Designing a minibinder against a nucleotide pyrophosphohydrolase

The surface covered by the binder ran along a glutamate-rich helix of a nucleotide pyrophosphohydrolase from Gammaproteobacteria and onto a neighbouring loop bearing aromatic side chains. The minibinder, 94 residues long, laid two helices across it. All structures and binding effects described here came from computation, and none was measured.

Target sequence: MNLLEKVLFLEQEAADFGFQWETTAQIIEQIQSECMEISEHLQSKQSMNQSGLQEEIGDLLHAVFSLCVYCQFSPQDTLKKTLEKFERRLQAVKTVAKEKKLNNLQGQSFDELMLIWNLAKKRVG

Starting binder sequence: MSPAERQRQIAFYRQAVAFYAKYYRRLQGDGRRLRARFRARLAELRAEGGGAAEEAIRRLRESHRMMRAFNRDMMAKTRRRYNRSLARLRELLS

Backbone model:
Amino acid sequence: MNLLEKVLFLEQEAADFGFQWETTAQIIEQIQSECMEISEHLQSKQSMNQSGLQEEIGDLLHAVFSLCVYCQFSPQDTLKKTLEKFERRLQAVKTVAKEKKLNNLQGQSFDELMLIWNLAKKRVG
Amino acid sequence: MSPAERQRQIAFYRQAVAFYAKYYRRLQGDGRRLRARFRARLAELRAEGGGAAEEAIRRLRESHRMMRAFNRDMMAKTRRRYNRSLARLRELLS
């Protein structure tokens, strides 16, 4: 059983036991709480506790997949769809870069990167 | 720290403090609702009676205990985050 299948299985097992979310608002608030904590770690400029930050990112991933399952979506299918979209767009980004005579995008400004990304999106959806 | 950076951090920590305060109050309300629903469902099952009801009560108590523990954990976590954010905000404003 891969990890995405395990997430679905564990969420369903918890719900069958009665350990379940009551509303999407509860899940959204937990996601927002994890985002705030992650942002706080990144804002402090102190040496980050890499294990602690990774744990908080893991908590965020779990909360997002809890929402996914609550909405009756497969975590596997949901992630597959968005990665297929990203891969398609990344290939288009490389094509746009080649048309602009760029071997890569290193050194381009954030504004130029966003322009190229938006062109890629327009081409391939 | 530059004045612009200090102002950005003040704005961030004001937002964090406000969020954690609101979320803590929401978690308190969730706890009250958990207890209210547990008591209502328990009363229904006791009125039904029988072996099936006894098993359902056992499952209800276990699931309720886990949900209350989760709620307590989230409240404690949120309180710690609130206190830390408030202390940082106070430091930035001093």

Each mutant was built on the current lead and compared with it, and its substitutions were carried forward only if it became the new lead.

The first mutant, R26S, replaced an arginine that formed a salt bridge with target Glu29. In silico, affinity improved over the starting design, making this the current lead. Ser26 hydrogen-bonded to the same glutamate, and binder Asp30 gained contact with target Gln26, perhaps because the smaller side chain let the helix settle closer.

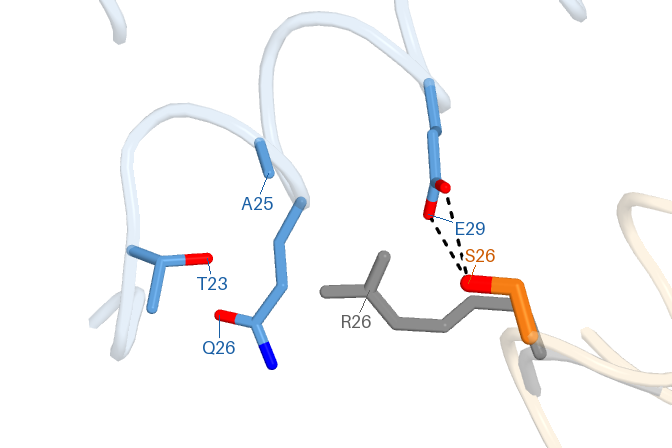
R26S is shown with the old side chain in gray, the new one in orange, and target residues including Gln26 and Glu29 in blue. Throughout, dashed lines are the polar contacts of just the one model drawn; only those that persist from model to model count as bonds in the text.

Y20R and D30Y changed a tyrosine touching target Met36 and Glu40 and an aspartate that hydrogen-bonded to target Gln26 while lying near Glu22. With both, the binder was expected to bind more tightly, and it became the lead. Arg20 formed salt bridges with target Glu37 and Glu40, while Tyr30 met target Trp21, Glu22 and Gln26 and hydrogen-bonded to the Gln20 backbone. Adding a positive charge and removing a negative one probably suited this acidic surface, although neither was tested alone.

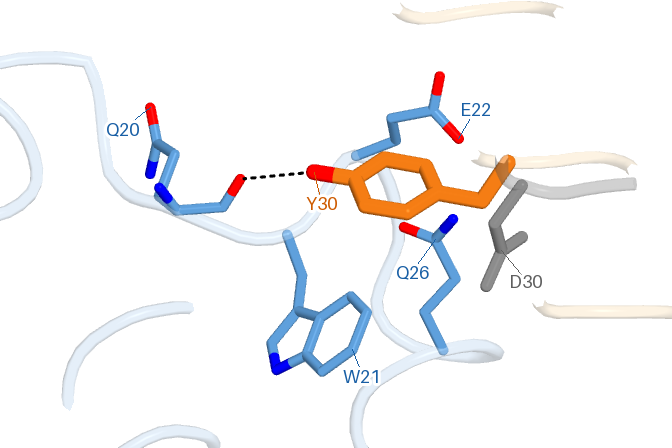
D30Y is shown with target Gln20, Trp21, Glu22 and Gln26.

F12K and F70V replaced two rings, the first resting on target Met36, Ser39, Glu40 and Gln43, the second on target Phe19 and Trp21. Compared with the current lead, the pair produced far looser predicted binding. The binder could not be placed reliably, so lost aromatic packing was only a plausible explanation.

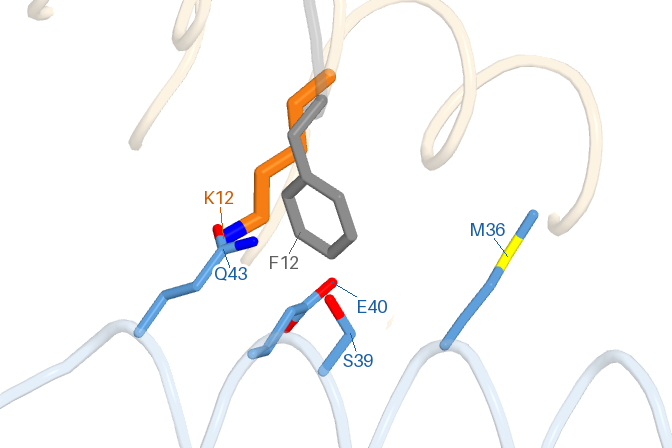
F12K is shown with target Met36, Ser39, Glu40 and Gln43.

F12V, Y23F and R37F altered that same Phe12, a tyrosine against target Glu29 and Ser33, and an arginine paired with target Glu22. Computed affinity declined steeply. No trustworthy arrangement of the complex emerged, and the loss could not be assigned to any one substitution.

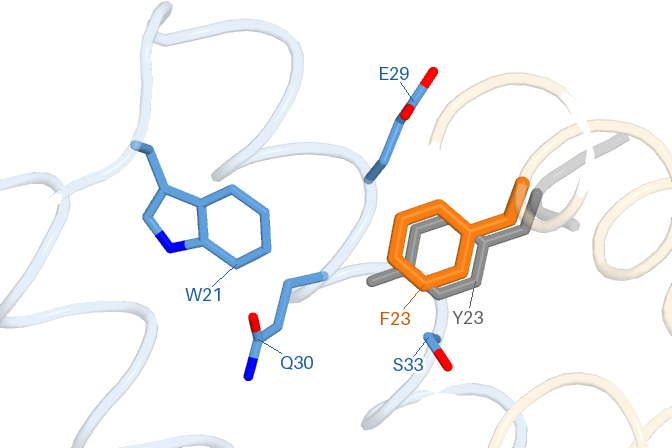
Y23F is shown with target Trp21, Glu29, Gln30 and Ser33.

Q9R changed a glutamine that only grazed target Gln43. This mutant was expected to bind less tightly. Arg9 gained a hydrogen bond to the backbone of that target residue, so the contacts did not explain the decline.

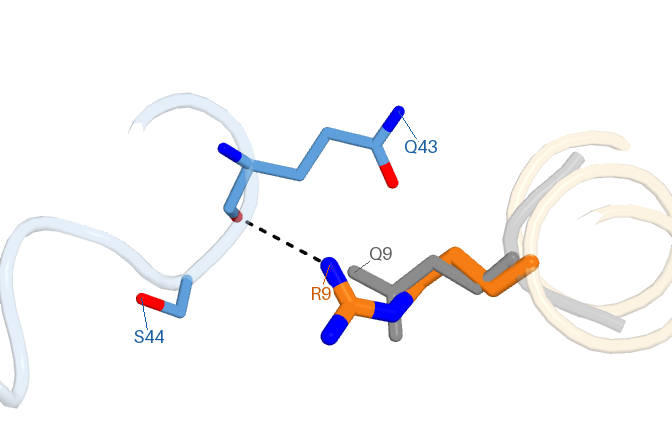
Q9R is shown with target Gln43 and Ser44.

Y13S and A16I replaced residues lying against target Glu40 and Met36, respectively. Together they produced looser predicted binding than the current lead. Ser13 made no lasting contact, Ile16 touched target Glu40, and binder Phe12 lost target Met36. Removing the tyrosine may have cost packing, or the branched isoleucine may have crowded its neighbours.

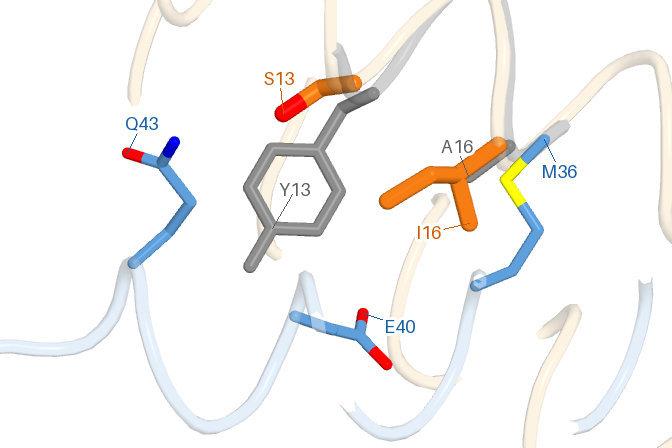
A16I and Y13S are shown with target Met36, Glu40 and Gln43.

A16L and M67I changed the alanine on target Met36 and a methionine on target Phe19. In silico, affinity fell far below that of the lead. Leu16 reached target Met36 and Glu40, and Ile67 reached target Gly18 and Phe19, but binder Phe12, Tyr13 and Tyr30 each lost an interaction. Extra bulk at position 16 may again have displaced existing contacts, though M67I could also have contributed.

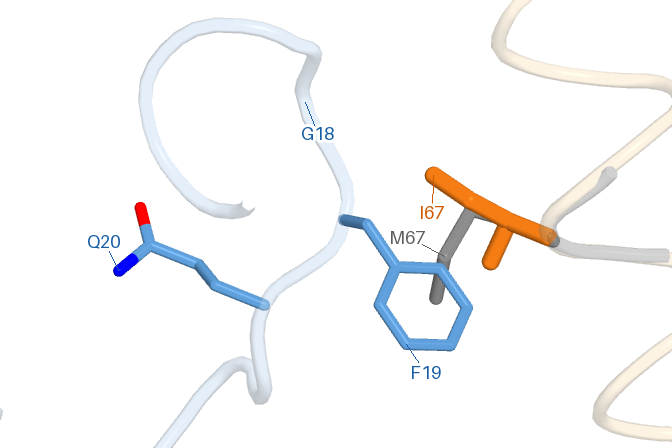
M67I is shown with target Gly18, Phe19 and Gln20.

F12K, R20H and E62F replaced the ring beside target Met36, the arginine bridging target Glu37 and Glu40, and a glutamate against target Phe17. With these, the binder was expected to bind much less tightly. Its position was too uncertain for contacts to be read, although losing both a ring and salt bridges was a reasonable suspect.

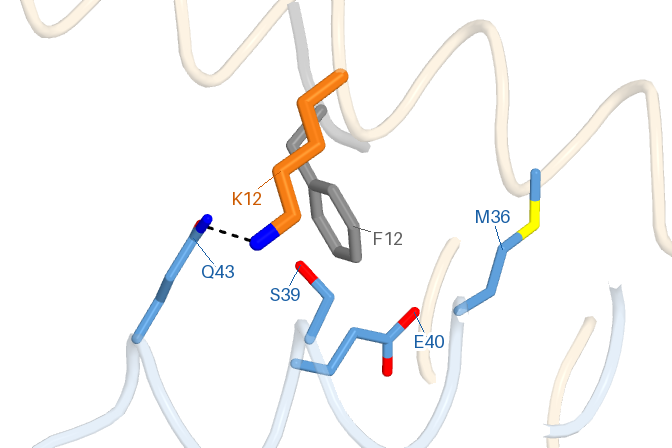
F12K is shown among target Met36, Ser39, Glu40 and Gln43.

Q15L exchanged a glutamine that leaned on target Met36. Compared with the current lead, it produced roughly equivalent predicted binding and was not kept. Leu15 only brushed the methionine, suggesting that a more hydrophobic side chain had little to bury there.

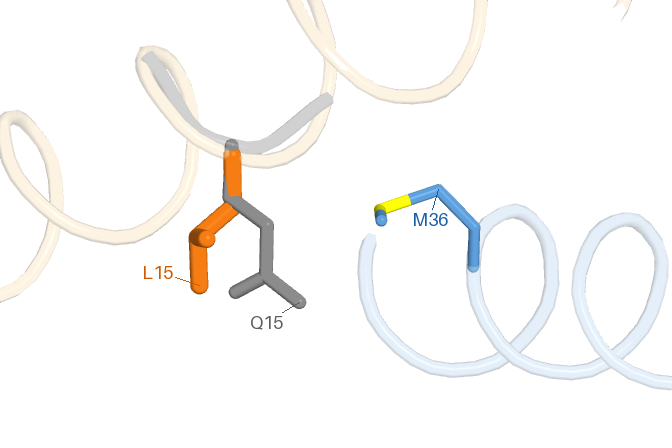
Q15L is shown with target Met36.

F12A, R33H and R84Y removed the Phe12 ring, an arginine paired with target Glu22, and another paired with target Glu37 and Glu40. Modelled affinity declined sharply. His33 hydrogen-bonded to target Glu22, but Ala12 and Tyr84 had no stable partners, and binder Arg20 lost its bridge to target Glu37. A new bridge from binder Lys77 to that glutamate apparently could not offset the combined losses.

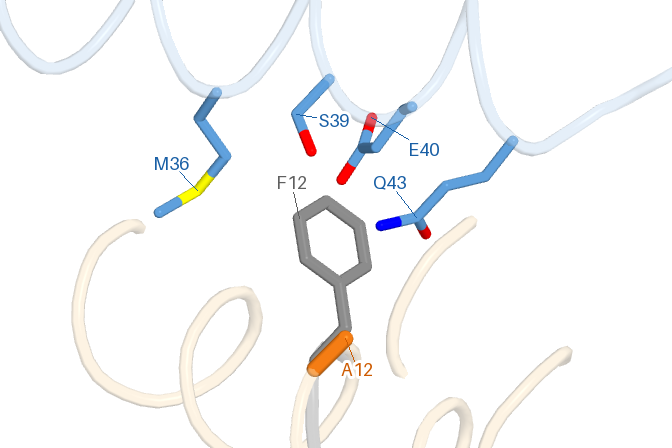
F12A is shown with target Met36, Ser39, Glu40 and Gln43.

L27V and R37K changed a leucine in marginal contact with target Trp21 and an arginine that both lay against target Glu22 and paired with its charge. The mutant was expected to bind far less tightly. Lys37 kept the salt bridge without the packing, Val27 had no steady partner, and binder Tyr30 lost its hold on target Gln20 and Trp21. Charge alone may have been insufficient at position 37, though the shorter valine could share the blame.

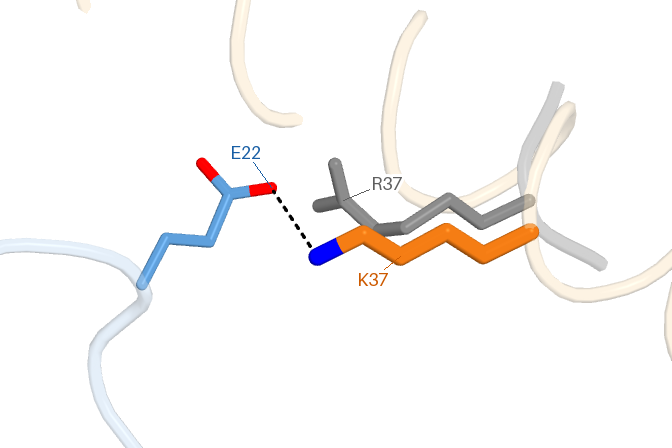
R37K is shown with target Glu22.

R37Y alone replaced the same partner of target Glu22. Relative to the current lead, it produced much looser predicted binding. Tyr37 made no persistent contact, binder Tyr30 lost target Trp21, and binder Gln15 lost target Met36. This isolated the importance of Arg37, whose long, charged side chain probably helped anchor the binder at the target loop.

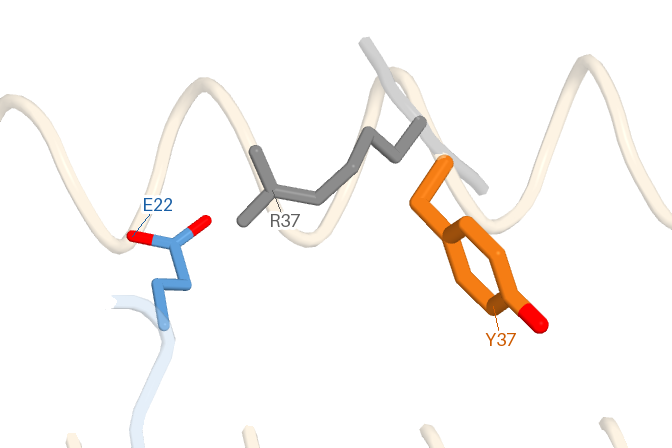
R37Y is shown with target Glu22.

E5R and E62A changed one glutamate that skimmed target Lys45 and another resting on target Phe17. In silico, affinity was on par with the lead, which stayed in place. Arg5 and Ala62 made only glancing contact with target Gln43 and Phe17, respectively, and binder Met66 gained target Phe19. Neither glutamate seemed essential, unless opposing effects cancelled.

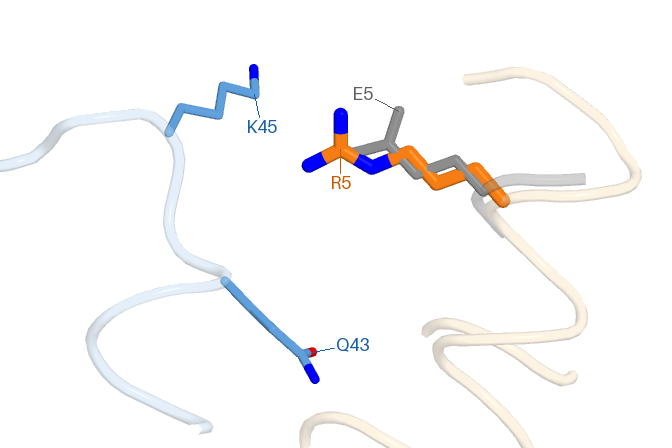
E5R is shown with target Gln43 and Lys45.

Y23R, S26H and M66F replaced the tyrosine on target Glu29 and Ser33, the serine hydrogen-bonded to target Glu29, and a methionine on target Phe17. With all three, the binder was expected to bind more tightly, and it became the current lead. Arg23 kept the tyrosine's contacts while adding a salt bridge to target Glu29 and a hydrogen bond to target Gln30. His26 both hydrogen-bonded to and lay against target Glu29, and Phe66 spanned target Phe17 and Phe19. Target Trp21 now met binder Met74 instead of Tyr30 and Phe70. Better charge pairing and broader aromatic contact were both plausible contributors.

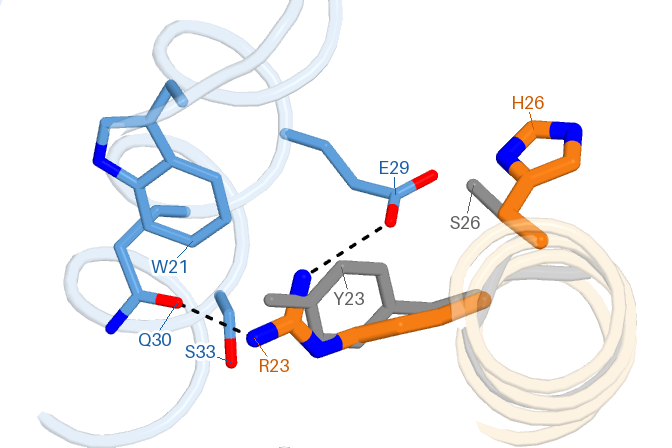
Y23R and S26H are shown with target Trp21, Glu29, Gln30 and Ser33.

R23Y and Y30S changed the arginine now paired with target Glu29 and the tyrosine touching target Gln20 and Glu22. Compared with the new lead, they produced looser predicted binding. Tyr23 still touched target Glu29 and Gln30 but could not form the salt bridge, while Ser30 hydrogen-bonded to target Gln26 instead of the loop. Either loss could have accounted for the decline.

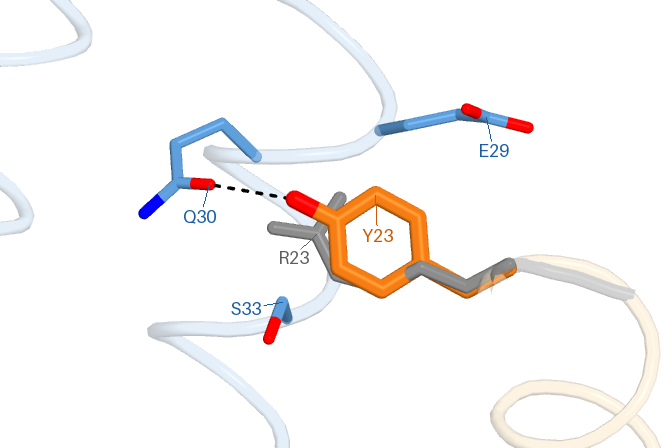
R23Y is shown with target Glu29, Gln30 and Ser33.

F70L replaced a ring lying against target Phe19. Computed affinity was about level with the current lead, and the substitution was not retained. Leu70 kept that contact, although binder Met74 lost target Trp21, suggesting that a sizeable aliphatic side chain could stand in for the ring.

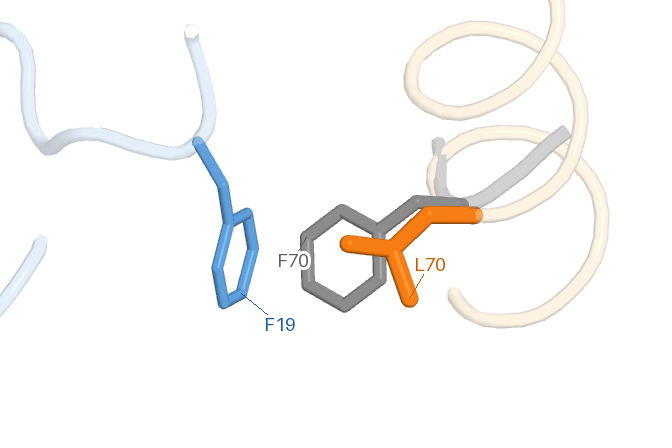
F70L is shown with target Phe19.

H26S, F66M and S85A changed the histidine on target Glu29, the ring across target Phe17 and Phe19, and a serine with no regular target partner. This binder was expected to bind less tightly. Ser26 scarcely reached target Glu29, Met66 retained only target Phe17, and Ala85 remained unengaged. The lost packing suggested that His26, Phe66 or both had contributed to the lead.

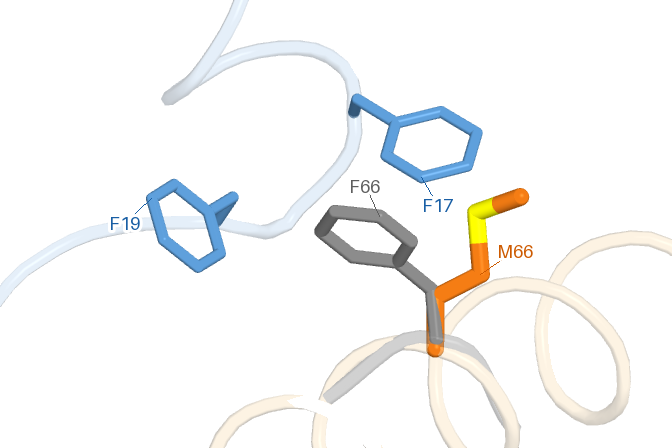
F66M is shown with target Phe17 and Phe19.

The best design overall was therefore the lead formed by Y23R, S26H and M66F. It differed from the start by Y20R, Y23R, R26H, D30Y and M66F, had a confidently modelled interface, and was predicted to bind far better than the starting binder.

Final binder sequence: MSPAERQRQIAFYRQAVAFRAKRYRHLQGYGRRLRARFRARLAELRAEGGGAAEEAIRRLRESHRFMRAFNRDMMAKTRRRYNRSLARLRELLS

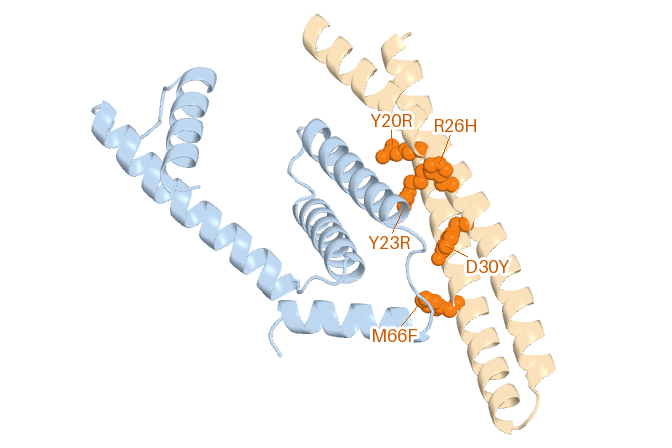
The whole final complex is shown with the target in pale blue, the binder in pale orange, and side chains that differ from the start as orange spheres.

Taken together, the predictions favored arginines facing the target's glutamates: binder positions 20, 81 and 84 around target Glu37 and Glu40, position 23 at target Glu29, and positions 33 and 37 at target Glu22. They also favored designs with binder His26 beside target Glu29 and binder Tyr30 against the loop. Hydrophobic contact came from binder Phe12, Ala16 and Phe19 around target Met36, and from binder Phe66, Met67, Phe70 and Met74 over target Phe17, Phe19 and Trp21, with leucine tolerated at binder position 70.

The predictions argued most directly against replacing binder Arg37. Removing the Phe12 ring or enlarging Ala16 also accompanied weaker predicted binding every time, although always alongside other substitutions, while the changes tried at binder positions 5, 9, 15 and 62 brought no predicted gain.